The target is a nuclear transport factor 2 family protein from Methanocorpusculum: MPLSTQTKDQILTLLKKVETCARQGSFAGSEKIIAPDAVLFAPGIEQRGREQFSLKPLVFERSEVKGEGVIAWVSGECTSDGKPGRFSAVLRGTGHAWELVLLHIA

The starting antibody Fv, whose residues are marked VH or VL and numbered sequentially along each chain, is: VH: EVQLVQSGAEVKKPGSSVKVSCKASGYTFDLYDISWVRQAPGQGLEWMGEINIFLDFAYYAQKFQGRVTITADESTSTAYMELSSLRSEDTAVYYCARVDIPLGYIDYWGQGTLVTVSS VL: NFMLTQPHSVSESPGKTVTISCTRSSGSIGSDSYQWYQQRPGSAPTTVIYRDNERPSGVPDRFSGSIDSSSNSASLTISGLKTEDEADYYCQSVDSKHQVTVFGGGTKLTVL

A model of the two together, with the target as the first chain:
């Protein structure tokens, strides 16, 4: 069953907030959008737990959002530290909100 | 102590708009959502929409999409709900309510604002 | 995209026990959590149960909640009924994938 347009828009807005955190070099205050047990994979990087999240400046250039039940997945293109790349993300619905559980930058 | 204090009662004509305010105090405003729920006389609770203040993102019940706008001003810790194109069936008490997202429930309610729509 | 159905009214004598049901129209009851709100006449609602069976601070333990998968329903149980329990009671849940809050129609509890 596809996600509503409203839910897809919230997830895209969440990803824009992740871009802001990455640009600022700080994920302080991100507990609203990143799960405490979230995982980040990027070239040469594996970070487990929201507390360890540290990203180079990141822009999500094109995103396709899909979902099933309380799980959503996003795939697309990004720019990471000025270099083109691809990404995937997994998010979990928590009732009133969504939170990032996995971000993989390739 | 958490408090949600709403603006006073309003009497409106059909076709006009109303904007209800909800001033929050006693907590960090952007850590919680604010939900808007109305109750027509003698009727049950009807959810209108909610704002994720941290994301500055509002989402709505389908019935109200296009007529309701929910906003927040972090500098004054105040949420707003504006309902346009008012009809007599919009006569209701309008509540704001704080949502505890980690626990998944509404934990505090405002006192309610009566909006009467009459010709 | 589901509905929650409650009985319109229930009544019981002081000191007795009453149970108010909340039946989910589609999808599994266990997919989401359930909350219960009490509303006395002329007052804003207050929360009496969250996450199916948990009580906020200050709510007496004679209020309890439960889930029944076989009937696809949530229930609020009030034991040792007091006249102050006379109120309207609403169940509530959230469809997180559509971000829609769903209230039941409400149940008027009369304590006679």
């Amino acid at each position: 069953m596809p996600l509503s347009t409203q839910t897809k828009d919230q997830i895209l807005t969440l990803l824009k907030k992740v871009e802001t955190c990455a640009r600022q070099g700080s994920f302080a205050g991100s507990e609203k959008i990143i799960a405490p047990d979230a995982v980040l994979f990027a070239p040469g990087i594996e970070q487990r737990g929201r507390e360890q999240f540290s990203l180079k400046p990141l822009v999500f250039e094109r995103s396709e959002v899909k979902g099933e039940g309380v799980i959503a997945w996003v795939s697309g293109e990004c720019t990471s530290d000025g270099k083109p790349g691809r990404f995937s993300a997994v998010l979990r619905g928590t009732g009133h909100a969504w939170e990032l559980v996995l971000l993989h930058i390739a | 102590e958490v408090q949600l204090v709403q603006s006073g009662a309003e009497v409106k004509k059909p076709g006009s708009s109303v904007k209800v305010s909800c001033k929050a105090s006693g907590y960090t405003f952007d850590l919680y959502d604010i939900s808007w729920v109305r109750q027509a006389p003698g009727q049950g609770l009807e959810w209108m929409g909610e704002i994720n203040i941290f994301l500055d993102f509002a989402y709505y019940a389908q019935k109200f999409q296009g007529r309701v706008t929910i906003t927040a001003d972090e500098s004054t810790s105040t949420a707003y709900m504006e309902l346009s194109s008012l009809r007599s069936e919009d006569t209701a008490v309008y509540y704001c309510a704080r949502v505890d997202i980690p626990l998944g429930y509404i934990d505090y309610w405002g006192q309610g604002t009566l909006v009467t729509v009459s010709s | 995209n589901f509905m929650l159905t409650q009985p319109h009214s229930v009544s019981e004598s002081p000191g007795k026990t009453v149970t108010i049901s909340c039946t989910r129209s589609s999808g599994s009851i266990g997919s989401d959590s359930y909350q219960w709100y009490q509303q006395r006449p002329g007052s804003a609602p207050t929360t009496v149960i969250y996450r199916d069976n948990e009580r906020p601070s200050g709510v007496p333990d004679r209020f309890s909640g439960s889930i029944d998968s076989s009937s696809n329903s949530a229930s609020l149980t009030i034991s040792g009924l007091k006249t102050e329990d006379e109120a309207d009671y609403y169940c509530q849940s959230v469809d997180s994938k559509h971000q829609v809050t769903v209230f039941g129609g409400g149940t008027k509890l009369t304590v006679l």

All structures and binding effects here come from computation rather than measurement.

## VH D30W

Where VH D30W is made, predicted affinity drops steeply. VH Asp30, in CDR-H1, only grazes target Lys32, yet the tryptophan variant cannot be placed reliably on the target. So light a contact does not explain the size of the loss, and the starting design remains the current lead.

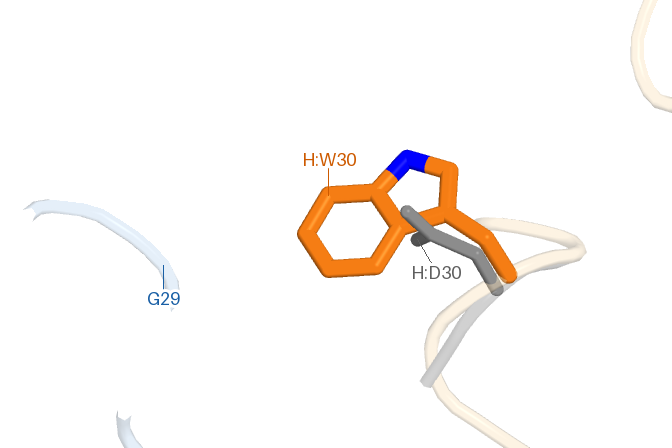
VH D30W near target Gly29, overlaid on the earlier pose, with the old side chain gray, the new one orange and the target blue. Here and below, any dashes link polar atoms that lie close in one sampled model; a bond that most other predictions lack is treated as absent in the text.

## VH N52L

Variant VH N52L is predicted to be strongly affinity-lowering. VH Asn52, in CDR-H2, lies just within reach of target Gln10 and Lys32, and leucine leaves the complex without a dependable model. The two side chains are similar in size, so these polar neighbours may need a polar partner.

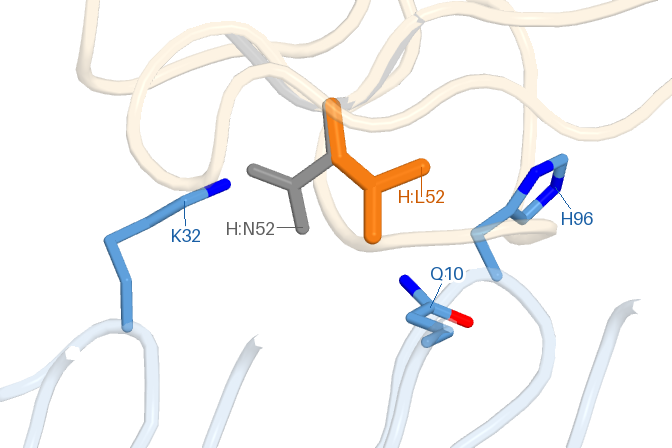
VH N52L, overlaid on the earlier pose, with target Gln10, Lys32 and His96.

## VH V99P

VH V99P yields a far looser predicted binder. VH Val99, in CDR-H3, rests against target His96, whereas no convincing binding mode emerges with proline. Proline restricts the backbone and removes its amide hydrogen, which could distort the loop.

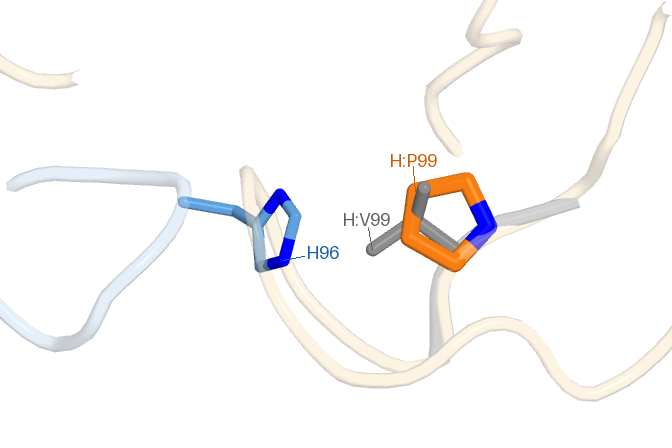
VH V99P, overlaid on the earlier pose, beside target His96.

## VH F57Y with VL K97S

With VH F57Y and VL K97S, computed affinity falls. VH Phe57, in CDR-H2, lies along target helix residues Asp9, Gln10 and Thr13. Tyrosine adds a hydrogen bond to the backbone of target Gln6 but gives up Thr13.

In CDR-L3, VL Ser97 keeps the lysine's backbone hydrogen bond to target Thr7 and its contact with Gly69, but loses Met1. Packing around target His96 also shifts from VH Val99 to VH Trp47. Either change could be responsible, and neither is kept.

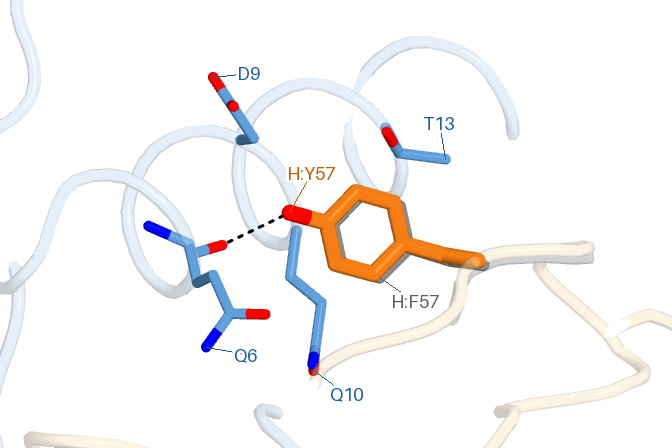
VH F57Y with target Gln6, Asp9, Gln10 and Thr13.

## VL Q99S

Variant VL Q99S is modelled as affinity-enhancing. VL Gln99, in CDR-L3, hydrogen-bonds to target Gln10 and the backbone of His96. Serine gives up the His96 bond, keeps Gln10 and adds Thr7, while nestling against Gln6 and bonding through its own backbone to Gln6 and Thr7.

Nearby, the backbones of VL Ser96 and VL Lys97 gain bonds to target Thr7 and Ser4, respectively. The shorter side chain probably lets the loop settle against the start of the target's first helix. This variant becomes the current lead.

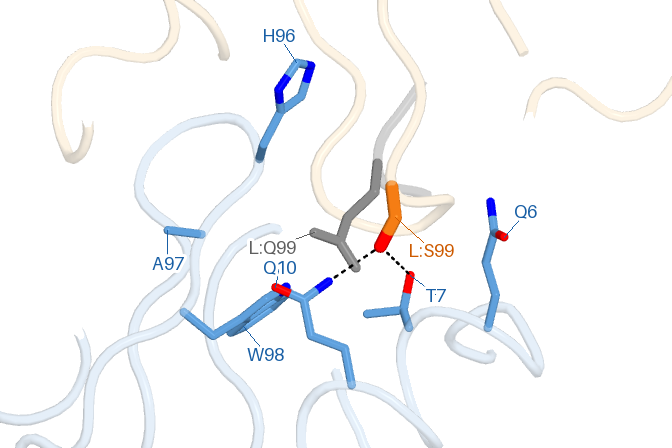
VL Q99S with target Gln6, Thr7, Gln10 and His96 through Trp98.

## VH L31S with VH P102K

Together, VH L31S and VH P102K yield a tighter predicted binder. In CDR-H3, VH Pro102 touches target Thr94, whereas lysine lies against Glu31 and hydrogen-bonds to its backbone, despite the like charge of target Arg50 nearby.

In CDR-H1, VH Ser31 loses the leucine's backbone bond to target Lys32, but VH Asp30 gains a salt bridge to that lysine. VH Phe54 also gains a backbone bond to target Lys17. These polar contacts may explain the gain, though neither change can be credited alone. Both join the current lead.

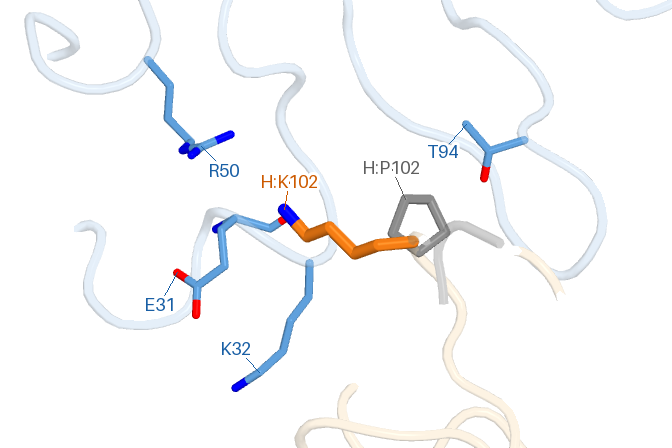
VH P102K with target Glu31, Lys32, Arg50 and Thr94.

## VH Y59M with VL K97D

Where VH Y59M and VL K97D are made, expected affinity declines. VH Tyr59, in CDR-H2, contacts target Gln6 and hydrogen-bonds to the backbone of His96. Methionine touches both residues but lacks the hydroxyl for that bond, and VH Val99 loses its hold on target His96.

VL Asp97 retains the lysine's contacts and adds a bond to the backbone of target Gly69. That makes the missing tyrosine a plausible cause, although a negative charge near target Glu68 could also hurt. The pair is dropped.

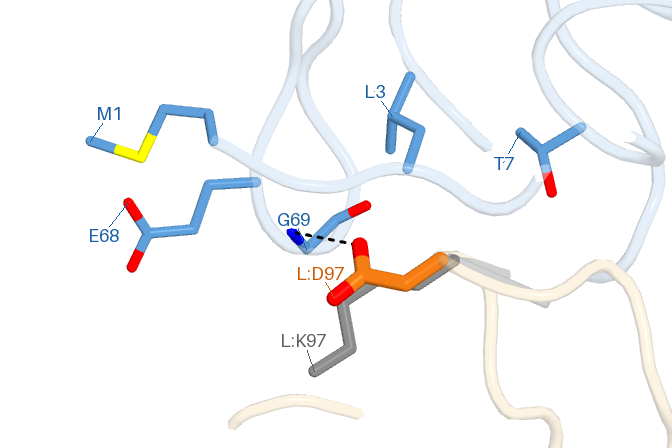
VL K97D with target Met1, Leu3, Thr7, Glu68 and Gly69.

## VH S31D with VH Y59W

The variant with VH S31D and VH Y59W is predicted to be affinity-preserving. VH Asp31 turns a glancing contact with target Lys32 into a salt bridge, but sits near the negatively charged target Glu31. VH Trp59 stays on target Gln6 without the tyrosine's bond to His96, while VL His98 and VL Ser99 lose backbone bonds to target Gln6. Gains and losses may cancel, and the current lead is unchanged.

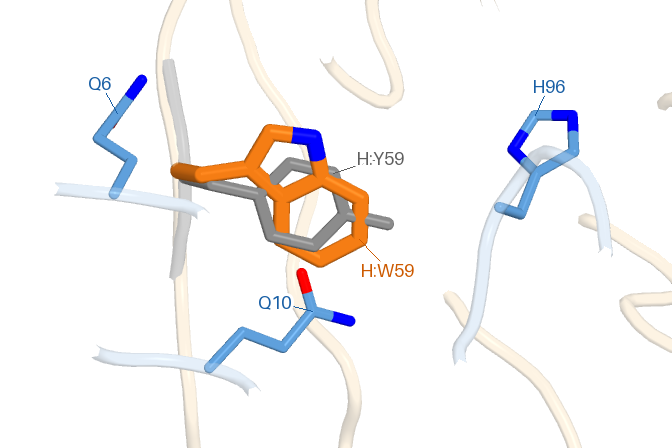
VH Y59W with target Gln6, Gln10 and His96.

## VH F57Y

VH F57Y, applied alone to the current lead, yields a looser modelled binder. Tyrosine again gains a bond to the backbone of target Gln6, keeps Asp9 and Gln10, and loses Thr13. Here the cost belongs to this change alone. Accommodating the hydroxyl probably shifts the ring along the helix, and the new hydrogen bond does not repay the lost packing. Phenylalanine stays.

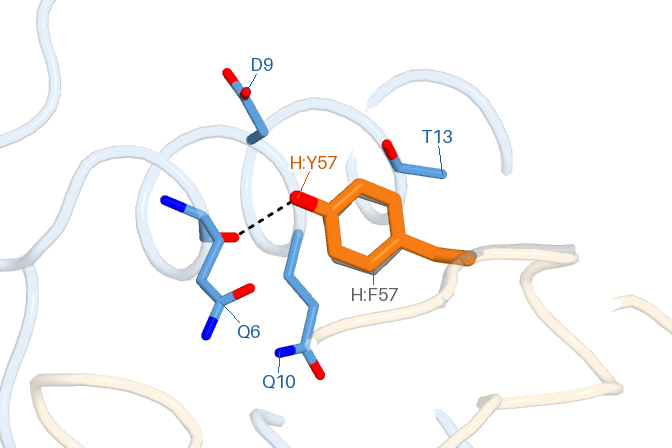
VH F57Y beside target Gln6, Asp9, Gln10 and Thr13.

## VL S99D

With VL S99D, predicted affinity goes down. Aspartate keeps the backbone bonds to target Gln6 and Thr7 and still bonds to Gln10, but trades the serine's side-chain bond to Thr7 for one to Trp98. VL Ser96 also loses its bond to target Thr7, and VH Asp30 its salt bridge to target Lys32. Partly burying a charge in this snug site may cost more than burying a hydroxyl. Serine is retained.

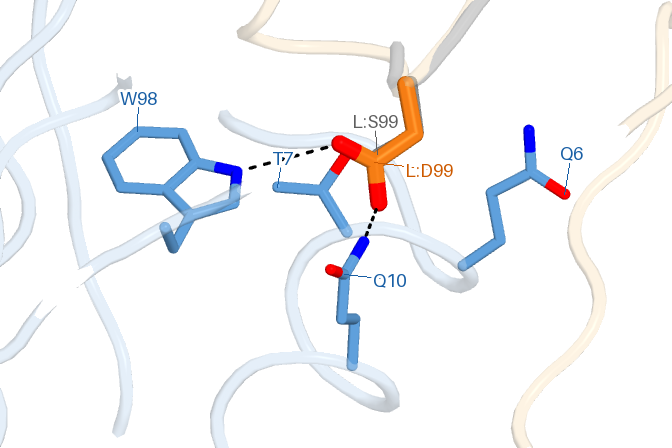
VL S99D with target Gln6, Thr7, Gln10 and Trp98.

## VH F54S with VL S99N

The combination of VH F54S and VL S99N is computed to be strongly affinity-lowering. VH Phe54, in CDR-H2, covers target Lys17, Gly29, Lys32 and Ile33, while serine merely brushes the lysines. VL Asn99 exchanges the side-chain bond to target Thr7 for one to His96.

VH Glu50 and VH Tyr59 lose their own bonds to target His96, although VH Lys102 gains a salt bridge to target Glu99. Removing the aromatic ring is a likely contributor, but it is not tested separately. Neither change is carried forward.

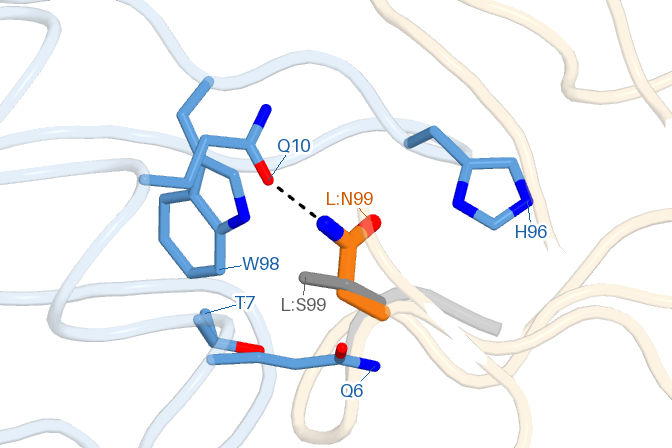
VL S99N with target Gln6, Thr7, Gln10, His96 and Trp98.

## VH L55F with VH K102E

VH L55F and VH K102E yield a much looser predicted binder. VH Leu55, in CDR-H2, fits against target Thr13, Leu14 and Lys17. The bulkier phenylalanine meets Lys17 and Ile33 instead, and neighbouring VH Phe54 loses its packing against target Lys17.

VH Glu102 makes no lasting target contact, perhaps because target Glu31, the lysine's partner, repels it. Crowding and charge reversal could both matter, and the current lead stands.

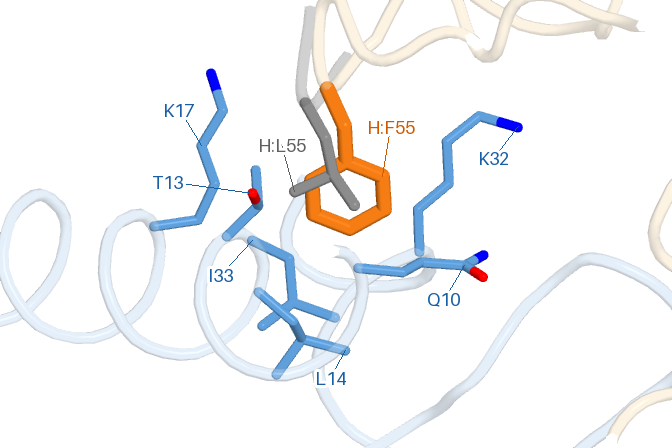
VH L55F with target Gln10, Thr13, Leu14, Lys17, Lys32 and Ile33.

## VH D33N with VL K97M

Where VH D33N and VL K97M are made, modelled affinity climbs. VH Asp33, in CDR-H1, forms a salt bridge with target Lys32 in the starting design, but in the current lead it only skims His96. Asparagine, which can donate a hydrogen bond, engages the backbone of that histidine.

VL Met97 preserves the backbone bonds to target Ser4 and Thr7 and extends the packing from Leu3 to Pro2, Gly67, Glu68 and Gly69. A flexible, uncharged side chain seems to suit this patch. Either change may drive the gain, and both enter the current lead.

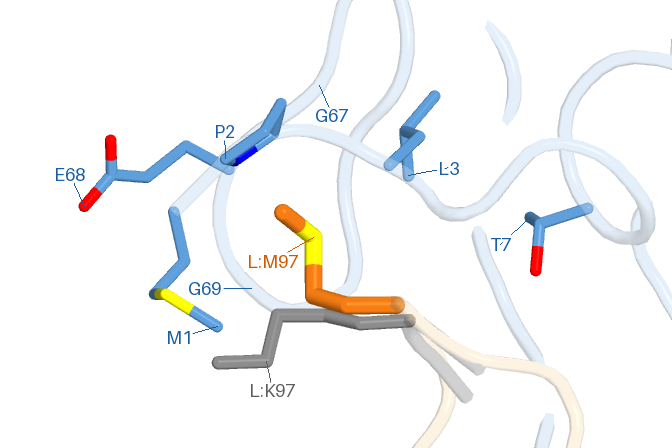
VL K97M with target Met1 through Leu3, Thr7 and Gly67 through Gly69.

## VH S31N with VL M97S

The variant with VH S31N and VL M97S is expected to be affinity-preserving. VH Asn31 hydrogen-bonds to target Lys32, which the serine hardly reaches. VL Ser97 keeps the backbone bonds, but its packing shrinks to target Leu3 and Gly69. Either the changes offset each other, or the methionine's extra packing matters less than it appears to. The current lead is kept.

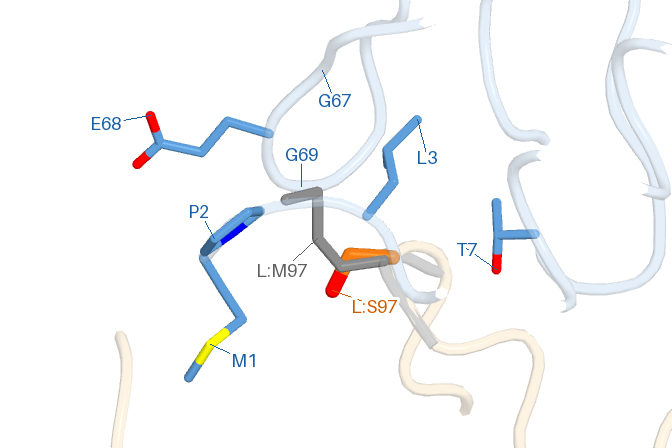
VL M97S with target Met1 through Leu3, Thr7 and Gly67 through Gly69.

## VL S96Y with VL V100T

VL S96Y and VL V100T, both in CDR-L3, yield a binder predicted to be about equivalent to the current lead. VL Tyr96 replaces faint contacts with packing against target Val70, Gly93, Thr94 and Gly95, while VL Met97 loses target Pro2. VL Thr100, like the valine, scarcely meets target Gln6. The tyrosine's added contact brings no clear benefit in this pairing, and neither change is adopted.

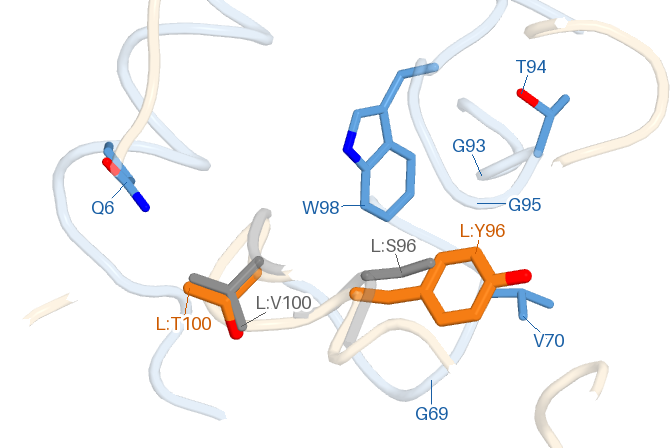
VL S96Y and VL V100T with target Gln6, Gly69, Val70, Gly93 through Gly95 and Trp98.

## VH V99T with VL V94F

With VH V99T and VL V94F, computed affinity decreases. VH Thr99 lacks the valine's steady contact with target His96. In CDR-L3, VL Phe94 touches target Gly95 and His96 just as VL Val94 does, but with more bulk.

VH Asn33 and VH Tyr59 both lose their bonds to the backbone of target His96, even as VH Trp47 and VH Tyr59 gain packing on it. This suggests that precise fit around the histidine matters more than added contact. Both valines stay.

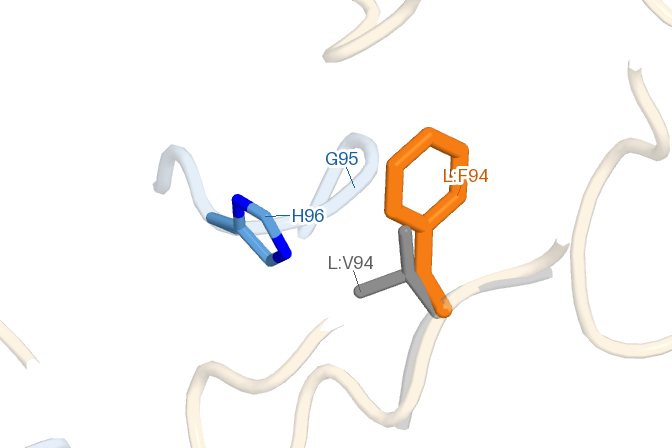
VL V94F with target Gly95 and His96.

## VH E50H with VH Y59A

The pairing of VH E50H and VH Y59A is predicted to be sharply affinity-lowering. In CDR-H2, VH Glu50 and VH Tyr59 both hydrogen-bond to target His96. After the changes the Fv sits differently on the target, with VH His50 just reaching target Asp9 and VH Ala59 holding nothing steadily. The original residues probably help anchor the orientation, though their shares cannot be separated. The variant is set aside.

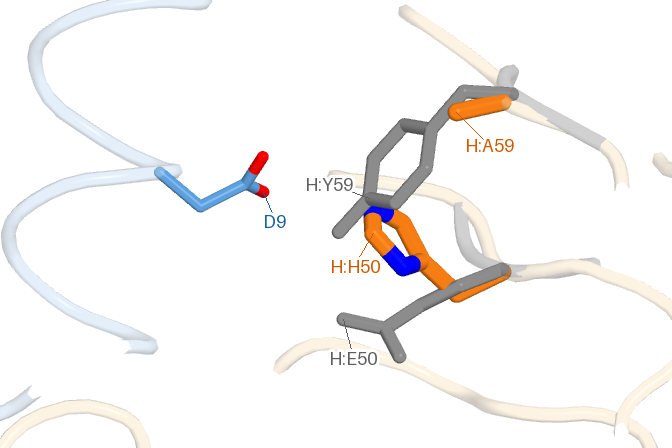
VH Y59A and VH E50H near target Asp9, with the old binder overlaid on the new pose.

## The overall best and what the predictions favor

The best design carries VH L31S, D33N and P102K with VL K97M and Q99S. It is predicted to bind far better than the start, through a confidently modelled interface.

Its sequence is: VH: EVQLVQSGAEVKKPGSSVKVSCKASGYTFDSYNISWVRQAPGQGLEWMGEINIFLDFAYYAQKFQGRVTITADESTSTAYMELSSLRSEDTAVYYCARVDIKLGYIDYWGQGTLVTVSS VL: NFMLTQPHSVSESPGKTVTISCTRSSGSIGSDSYQWYQQRPGSAPTTVIYRDNERPSGVPDRFSGSIDSSSNSASLTISGLKTEDEADYYCQSVDSMHSVTVFGGGTKLTVL

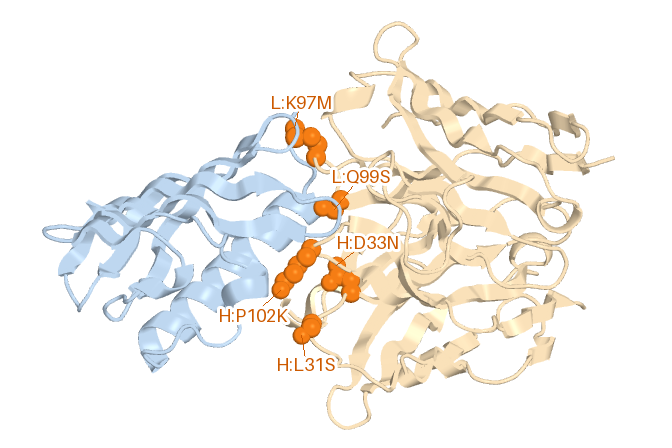
The whole final complex, with the target pale blue, the binder pale orange and side chains that differ from the start as orange spheres.

Around target His96, the predictions favor hydrogen bonds from VH Asn33, VH Glu50 and VH Tyr59, with compact valines at VH 99 and VL 94. Against the target's helices, they favor nonpolar packing from VH Phe54, VH Leu55 and VH Phe57.

Near the target's N-terminus, they favor a small, neutral serine at VL 99 and CDR-L3 backbone bonds to target Ser4, Gln6 and Thr7. Methionine at VL 97 and lysine at VH 102, beside target Glu31, fit well, though each is supported only as part of a pair. VH 31 appears to accept several small polar residues.

The predictions argue directly against tryptophan at VH 30, leucine at VH 52, tyrosine at VH 57, proline at VH 99 and aspartate at VL 99. Paired changes also warn against shrinking VH Phe54, enlarging VH Leu55, making VH 102 acidic or disturbing the hydrogen bonds around target His96.